Reading an antibody interface with phage protein GP46

The target is GP46, a phage protein from Gammaproteobacteria, and the binder is an antibody Fv with a heavy and a light chain.

Target sequence: MIDPATGDYNGERTTGLENAAQMRLRTPQGSYLFNTELGSKLHLLPRKDTEQTRALAEQYAFQALSPLITDGRATAISVTASRKLPGWLSLSARITQATGEVATFEHPVKVS

Starting design: VH: QVQLVQSGAEVKKPGASVKVSCKVSGYNLFYLFTHWVRQAPGKGLEWMGGFTQASDKAIYAQKFQGRVTMTEDTSTDTAYMELSSLRSEDTAVYYCATTDLRKERASGFDPWGQGTLVTVSS VL: QSVVTQPPSVSAAPGQKVTISCSGSSSDFEKSHFSWYQQLPGTAPKLLIYDNNKRPSGIPDRFSGSKSGTSATLGITGLQTGDEADYYCGTYDISLKIDVFGGGTKLTVL

Computed backbone of the complex, before any changes:
């Protein structure tokens, strides 16, 4: 039994929240006609593998995920970007639910 | 270290509006949830709502829905709370306070602004 | 509407210990995280405890927090006259998606 509003299915699984979060990161903001605010600006990152691009990726990812806070599914979001391979960032996201349960996942981003 | 500095005291007549400001320094406002809390003389703390810059959205306590607007100006790192249709019961000290949304657990409200006294009298 | 209840006042002598309770009215508070605030006369509130039992930097360890079920407790040991203040608990109401405060507890140090 899943509560989509809170993600409160038995408290042990967070798959719905992870799926919602990953959808928000991979959808270019403005590209979904029925909700142009849905998604991320990750596609607008500079095509340069720099510390400035890494910091901006963290900001854009946080922005894309922040609606989970305003709709009550999350109480905290932490995003860190690390260089995994040349020209790529790995965004590591930690999302704290209102129950204290933490969902984590990684999202790759091409930066050159 | 985050610091919150609020605008000065205000005296208003019933039916007017007030707009209180809260300037944030020492941290990126983008990652904060900015709360507004009021306290009537001799009474407890009452949460009014808050704003998150990252999603450009406010959440209001039901009691204030329709009378309150919370906004932020990123060019000046300033949060605003505007309360309209003022009544004498709205006489209170109005506080801003922040929560850092990147912490893994609830971090509480820290810091708080110094408070802004709003007096509503005929 | 969520209700979080505190005793209106407590008192104790300097050097003693007090506890202040904070009781949530709903089973939804079973998983909530409580914070505690001190408000000295004429000042803004100050965070003492977050996440049920953690102290921010600069808060002495004579202040402690705990949680059992839907109730939270602030403990203050080695009471000082400067601890005389109002104390508030706060928490996030998951079902209403709002923050709530208890009614406050006045601590008198006699």
């Amino acid at each position: 039994m899943i509560d989509p509003a809170t993600g409160d299915y038995n408290g042990e699984r967070t798959t719905g929240l992870e799926n919602a979060a990953q959808m928000r990161l991979r959808t270019p903001q403005g590209s979904y006609l029925f909700n142009t605010e849905l998604g991320s600006k990750l596609h607008l990152l500079p095509r340069k593998d720099t510390e400035q691009t890494r910091a901006l990726a963290e900001q854009y990812a946080f922005q894309a995920l922040s609606p989970l806070i305003t709709d009550g599914r999350a109480t905290a979001i932490s995003v860190t970007a690390s260089r995994k391979l040349p020209g790529w960032l790995s965004l590591s996201a930690r999302i704290t639910q209102a129950t204290g349960e933490v969902a984590t996942f990684e999202h790759p981003v091409k930066v050159s | 270290q985050v610091q919150l500095v609020q605008s000065g005291a205000e005296v208003k007549k019933p039916g007017a509006s007030v707009k209180v400001s809260c300037k944030v320094s020492g941290y990126n406002l983008f990652y904060l949830f900015t709360h507004w809390v009021r306290q009537a003389p001799g009474k407890g703390l009452e949460w009014m709502g808050g704003f998150t810059q990252a999603s450009d959205k406010a959440i209001y306590a039901q009691k204030f829905q329709g009378r309150v607007t919370m906004t932020e100006d990123t060019s000046t790192d300033t949060a605003y709370m505007e309360l309209s249709s003022l009544r004498s019961e709205d006489t209170a000290v109005y506080y801003c306070a922040t929560t850092d949304l990147r912490k893994e657990r609830a971090s509480g409200f820290d810091p708080w602004g110094q408070g802004t006294l709003v007096t509503v009298s005929s | 509407q969520s209700v979080v209840t505190q005793p209106p006042s407590v008192s104790a002598a300097p050097g003693q210990k007090v506890t202040i309770s904070c009781s949530g009215s709903s089973s939804d508070f079973e998983k909530s995280h409580f914070s505690w605030y001190q408000q000295l006369p004429g000042t803004a509130p100050k965070l003492l405890i977050y996440d049920n039992n953690k102290r921010p930097s600069g808060i002495p360890d004579r202040f402690s927090g705990s949680k059992s079920g839907t109730s939270a407790t602030l403990g203050i040991t080695g009471l000082q006259t400067g601890d005389e203040a109002d104390y508030y608990c706060g928490t996030y109401d998951i079902s209403l998606k709002i923050d709530v405060f208890g009614g406050g507890t006045k601590l008198t140090v006699l």

Every structure and every effect on binding described here comes from computation, with no experiment behind it. Residues are numbered sequentially along each chain, without an antibody numbering scheme.

At the start, the heavy chain lies against a helical stretch of the target. Heavy F30, Y31, A54, L101 and R102 gather around target F62, while heavy T52, K57 and I59 meet target T70. CDR-H3 also reaches the target's strands, and the light chain touches the loops around target G72 and A98. Each candidate is made from, and compared with, the best design so far, called the template.

1. Is heavy F30->Y/Y31->F/F33->L with light Y92->W worth synthesizing for tighter binding? Result: No, it is predicted to bind far worse. In the template, heavy F30 rests on target Q59, F62 and Q63, heavy Y31 on target F62, and light Y92 on target A98, while heavy F33 only grazes target I69. The swaps look conservative, yet the candidate has no reliable modelled pose, and the blame cannot be assigned among them.

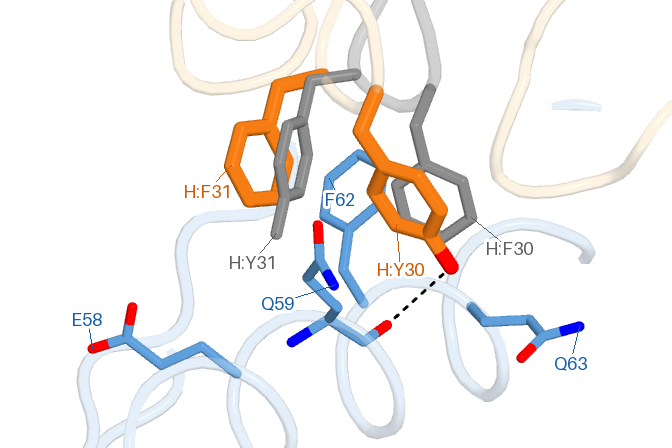
Heavy F30->Y/Y31->F near target E58, Q59, F62 and Q63, with old side chains in gray, new ones in orange and target residues in blue. These views use one predicted model apiece and draw its polar contacts as dashes; the text goes by what most predictions agree on, which may be fewer bonds.

2. Does heavy R102->A with light K31->I/Y92->F/I94->T hold the target more tightly? Result: Seemingly not; its predicted grip loosens greatly. Heavy R102 lies against target F62, light K31 against target T99, and light Y92 and I94 against target A98. The mutations disturb both chains' footholds at once, and no convincing complex emerges to show which matters most.

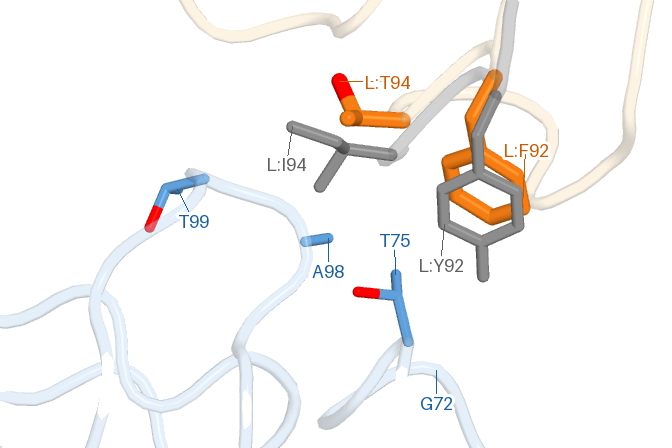
Light Y92->F/I94->T, overlaid on the template's pose, with target G72, T75, A98 and T99.

3. Is binding diminished by heavy S55->G? Result: Yes, predicted binding is diminished. This CDR-H2 serine makes a backbone hydrogen bond to target S66, whereas glycine hardly reaches that residue. Heavy F30 also loses contact with target Q63, and light K97 with target G72. Glycine's extra flexibility may unsettle the loop and shift how the antibody sits.

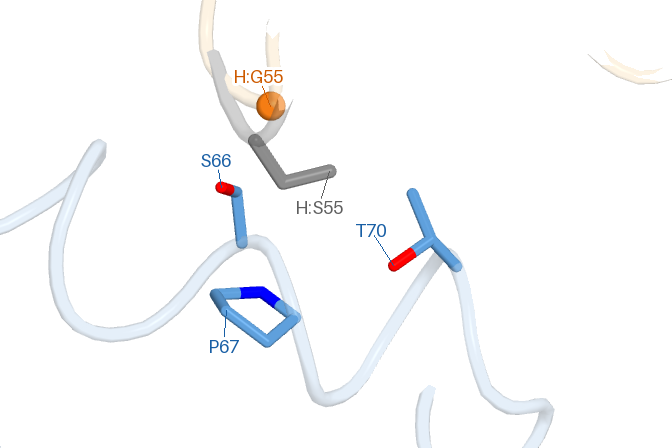
Heavy S55->G beside target S66, P67 and T70.

4. Is the effect of heavy F30->I on affinity positive, negative or null? Result: Strongly negative, by prediction. The CDR-H1 phenylalanine spreads across target Q59, F62 and Q63, and with isoleucine the binder finds no dependable placement. Both side chains are hydrophobic, so the helix surface probably calls for the reach and flat shape of the ring.

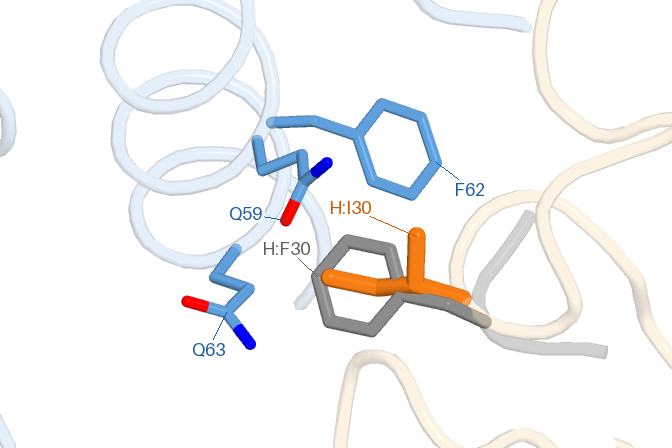
Heavy F30->I next to target Q59, F62 and Q63.

5. True or false: heavy F30->P/F33->E/E104->M with light K31->R would outperform the template. Result: False, it is expected to underperform badly. The candidate removes the heavy F30 ring, puts a charge at heavy 33 near hydrophobic target I69, gives up the salt bridge from heavy E104 to target R94, and alters the light residue touching target T99. Its pose is unresolved. Losing the ring could suffice, given candidate 4, but nothing here isolates it.

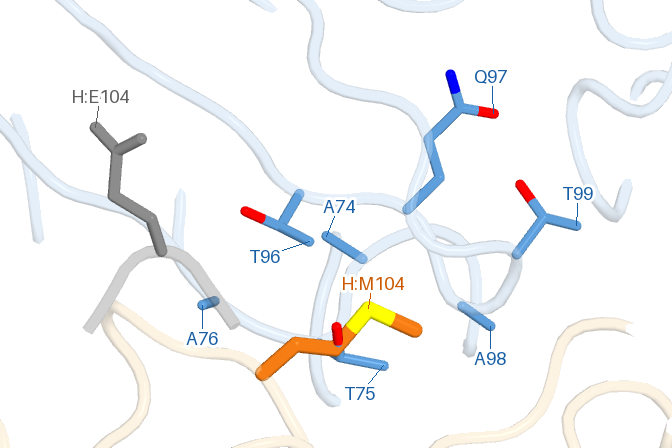
Heavy E104->M, overlaid on the template's pose, with target A74, T75, A76 and T96 to T99.

6. A quick check on heavy T52->V: gain, loss or wash? Result: A large predicted gain, and this candidate becomes the template. Old and new CDR-H2 side chains both press against target T70, so the contacts alone do not explain it. Valine has nearly threonine's shape, with a methyl in place of the hydroxyl, and may avoid the cost of burying a polar group.

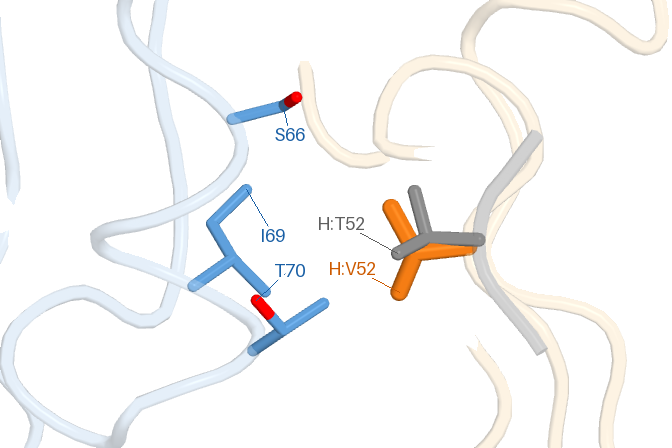
Heavy T52->V with target S66, I69 and T70.

7. Is heavy L101->W worth making if the goal is tighter binding? Result: No, the prediction is much weaker binding. This CDR-H3 leucine nestles against target F62 and I69 while its backbone hydrogen-bonds to that of target I77, tying helix and strand contacts together. Tryptophan leaves no credible pose, perhaps because its large, rigid side chain cannot fit while that backbone pairing holds.

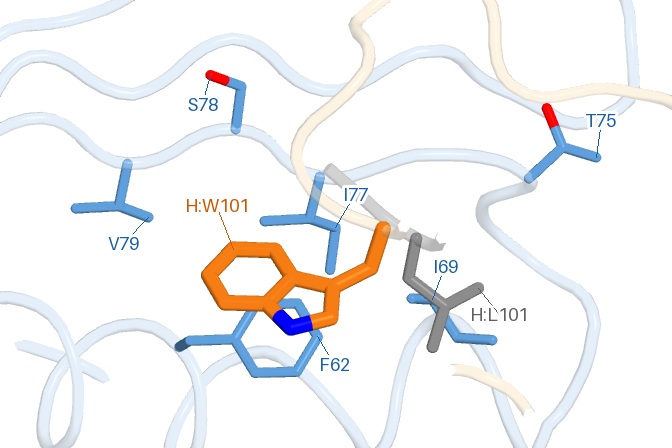
Heavy L101->W among target F62, I69, T75, I77, S78 and V79.

8. Does heavy Y31->F/S55->F/K57->L/L101->N cling to the target more tightly? Result: Apparently not; the computed hold is far weaker. In the current template, heavy S55 sits against target S66, and heavy K57 touches target T70 and forms a salt bridge with target E37. The candidate adds bulk at the first site and removes the charge at the second, while changing heavy Y31 and L101 beside target F62. Polar asparagine seems a poor match for that nonpolar patch, but without a settled pose the causes stay entangled.

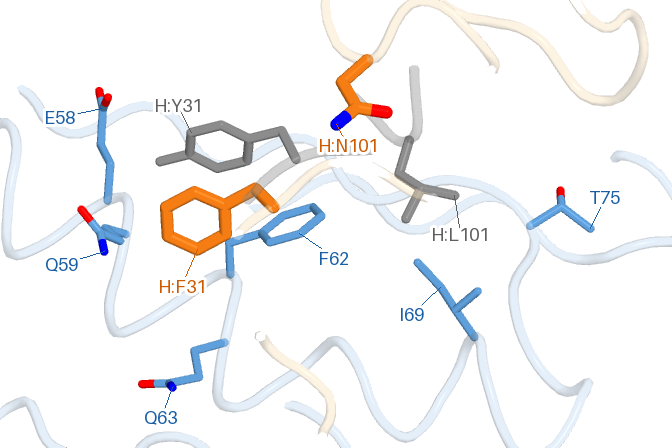
Heavy L101->N/Y31->F, overlaid on the template's pose, with target E58, Q59, F62, Q63, I69 and T75.

9. Does heavy E104->P diminish binding? Result: No, predicted binding is enhanced, and the mutation joins heavy T52->V in the template. Glutamate lies along target R94 and forms a salt bridge with it. Proline gives up both interactions but keeps the backbone hydrogen bond to target T96. It may stiffen CDR-H3 in a useful shape, outweighing a charge pair that contributed little.

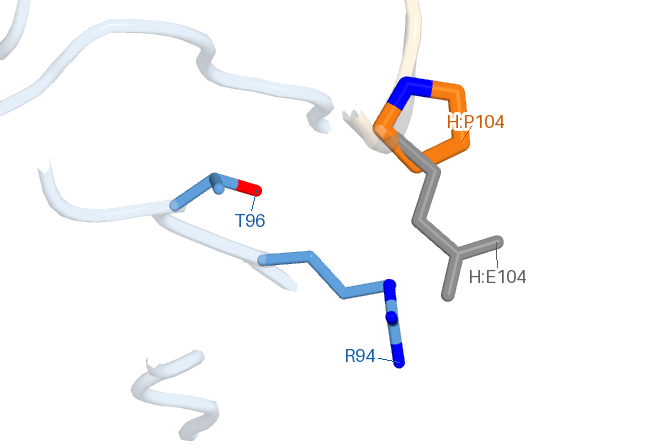
Heavy E104->P near target R94 and T96.

10. Is the effect of heavy Y31->F/I59->Q/L101->Y with light Y92->F positive, negative or null? Result: The computed effect is sharply negative. Heavy I59, which leans on target T70, becomes polar, and the tyrosines meeting target F62 and A98 lose their hydroxyls. Heavy 101 again receives a ring, a plausible culprit after candidate 7. No trustworthy pose is available to test that suspicion.

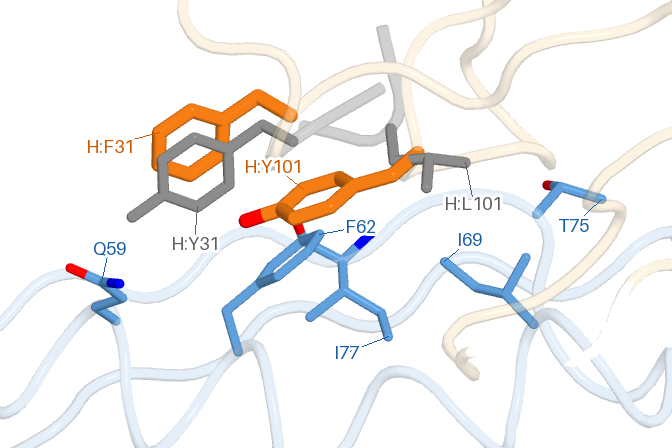
Heavy L101->Y/Y31->F, overlaid on the template's pose, with target Q59, F62, I69, T75 and I77.

11. True or false: light H33->F would beat the template at binding the target. Result: False, the two are predicted to roughly tie, so the template stays. The CDR-L1 histidine now hydrogen-bonds to the backbone of target T99, whereas phenylalanine lies against target T99 and G100. The added packing seems to repay the lost bond about evenly.

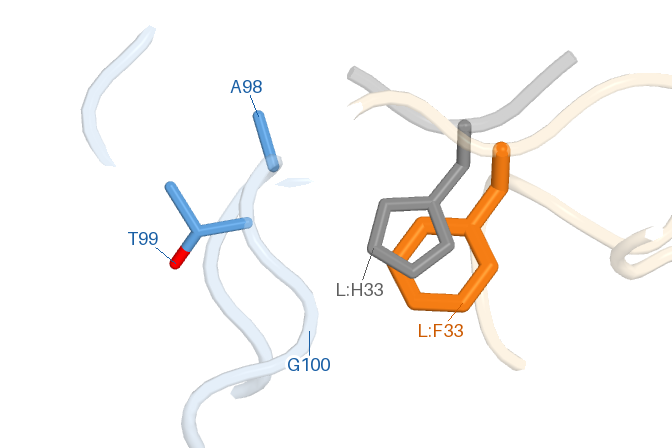
Light H33->F beside target A98, T99 and G100.

12. Gain, loss or wash for heavy F30->Q/S55->A/L101->F with light K31->N? Result: A large predicted loss. Heavy F30 and L101, both in contact with target F62, are replaced together, along with the residues touching target S66 and T99. The complex no longer takes a well-defined form. Because two sensitive positions change, this says little about heavy S55->A or light K31->N individually.

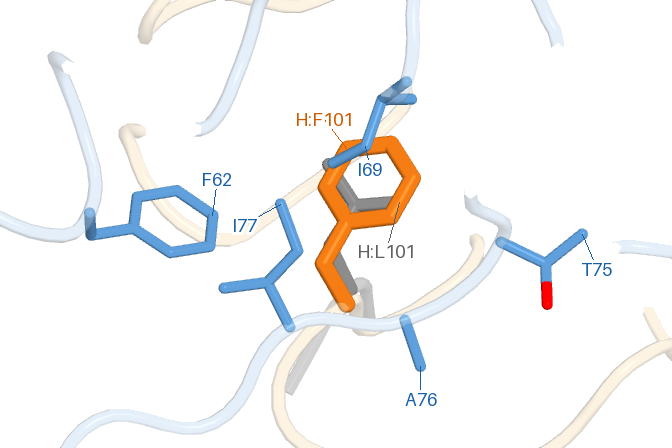
Heavy L101->F with target F62, I69, T75, A76 and I77.

13. Would heavy Y31->Q/L101->I with light Y92->W/K97->D be worth synthesizing for a tighter binder? Result: No, it is expected to bind much more weakly. The candidate removes a ring from beside target F62, enlarges the one at target A98, and reverses the charge of light K97, which only brushes target D71 and G72. Isoleucine also branches closer to the backbone than heavy L101 does and may fit differently. With the pose uncertain, none can be singled out.

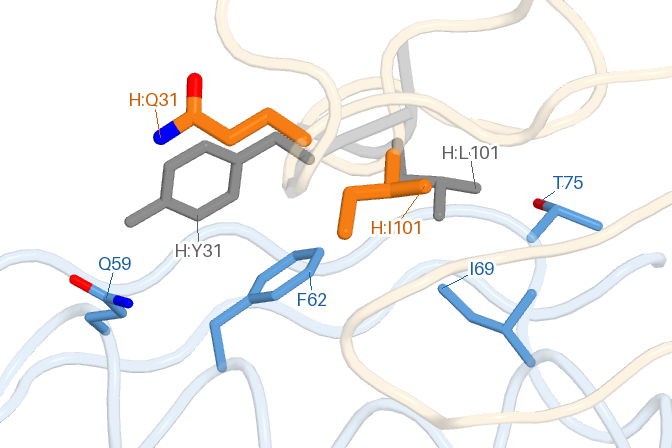
Heavy L101->I/Y31->Q, overlaid on the template's pose, with target Q59, F62, I69 and T75.

14. Does heavy R102->E give a firmer hold on the target? Result: Seemingly not; the modelled grip slackens severely. Arginine lies against target F62, and with glutamate no stable arrangement is predicted. A long, positively charged side chain can suit an aromatic ring, whereas a shorter, negative one does so poorly. Candidate 2, with alanine here among other mutations, is consistent with that reading.

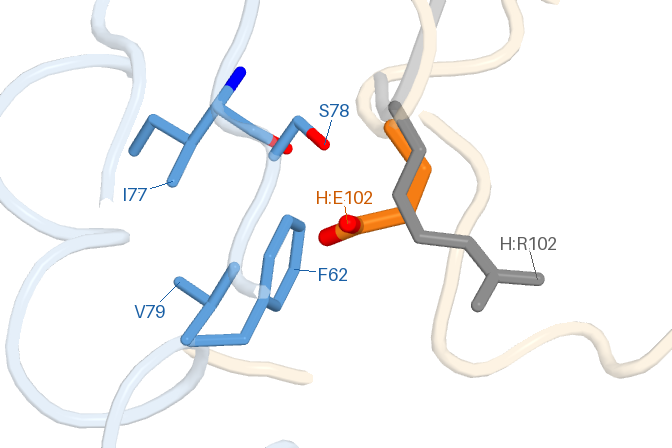
Heavy R102->E, overlaid on the template's pose, with target F62, I77, S78 and V79.

15. Is binding diminished in heavy T34->V/S55->A with light H33->F/I98->V? Result: No, it is predicted to improve, and this candidate becomes the template. Heavy A55 keeps serine's packing and backbone hydrogen bond with target S66, unlike the earlier glycine, and heavy A54 gains a backbone hydrogen bond to the same residue. Light F33 again trades its predecessor's hydrogen bond for packing on target T99 and G100. Heavy 34 and light 98 make no lasting target contact before or after, so any effect is probably indirect. Light H33->F was neutral alone, and the credit belongs to the combination.

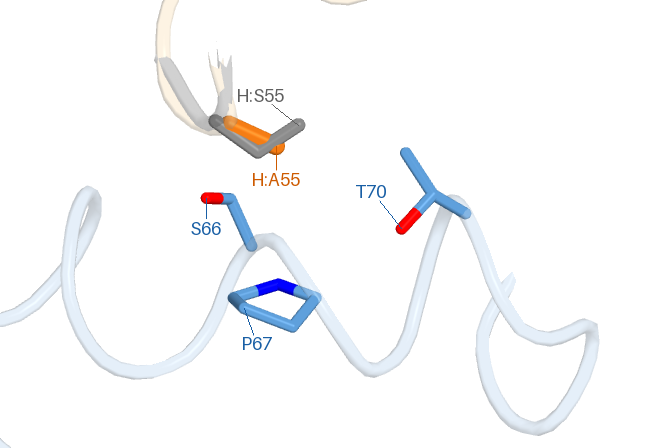
Heavy S55->A beside target S66, P67 and T70.

The best design overall is candidate 15, carrying heavy T34->V/T52->V/S55->A/E104->P and light H33->F/I98->V. It is predicted to bind far better than the start, with a confidently modelled interface.

Final design: VH: QVQLVQSGAEVKKPGASVKVSCKVSGYNLFYLFVHWVRQAPGKGLEWMGGFVQAADKAIYAQKFQGRVTMTEDTSTDTAYMELSSLRSEDTAVYYCATTDLRKPRASGFDPWGQGTLVTVSS VL: QSVVTQPPSVSAAPGQKVTISCSGSSSDFEKSFFSWYQQLPGTAPKLLIYDNNKRPSGIPDRFSGSKSGTSATLGITGLQTGDEADYYCGTYDISLKVDVFGGGTKLTVL

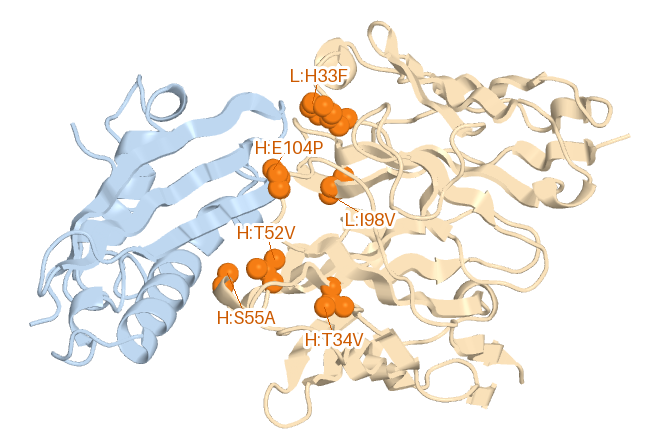
The whole final complex, with the target in pale blue, the binder in pale orange and side chains that differ from the start as orange spheres.

What does this target want from a binder? The predictions favor preserving the cluster around target F62: phenylalanine at heavy 30, leucine at heavy 101 with its backbone paired to target I77, and arginine at heavy 102. Heavy Y31 belongs to that cluster too, though it was never changed alone. Along the rest of the helical stretch, they favor nonpolar valine at heavy 52 against target T70, and alanine or serine at heavy 55 against target S66. Proline suits heavy 104, where the salt bridge to target R94 appears dispensable. The light chain covers target A98 to G100 with K31, Y92, I94 and either histidine or phenylalanine at 33.

The predictions argue against isoleucine at heavy 30, glycine at heavy 55, tryptophan at heavy 101 and glutamate at heavy 102. Every candidate that altered heavy 30, 101 or 102 fared far worse in modelled binding, while the gains came from modest changes that left those side chains in place.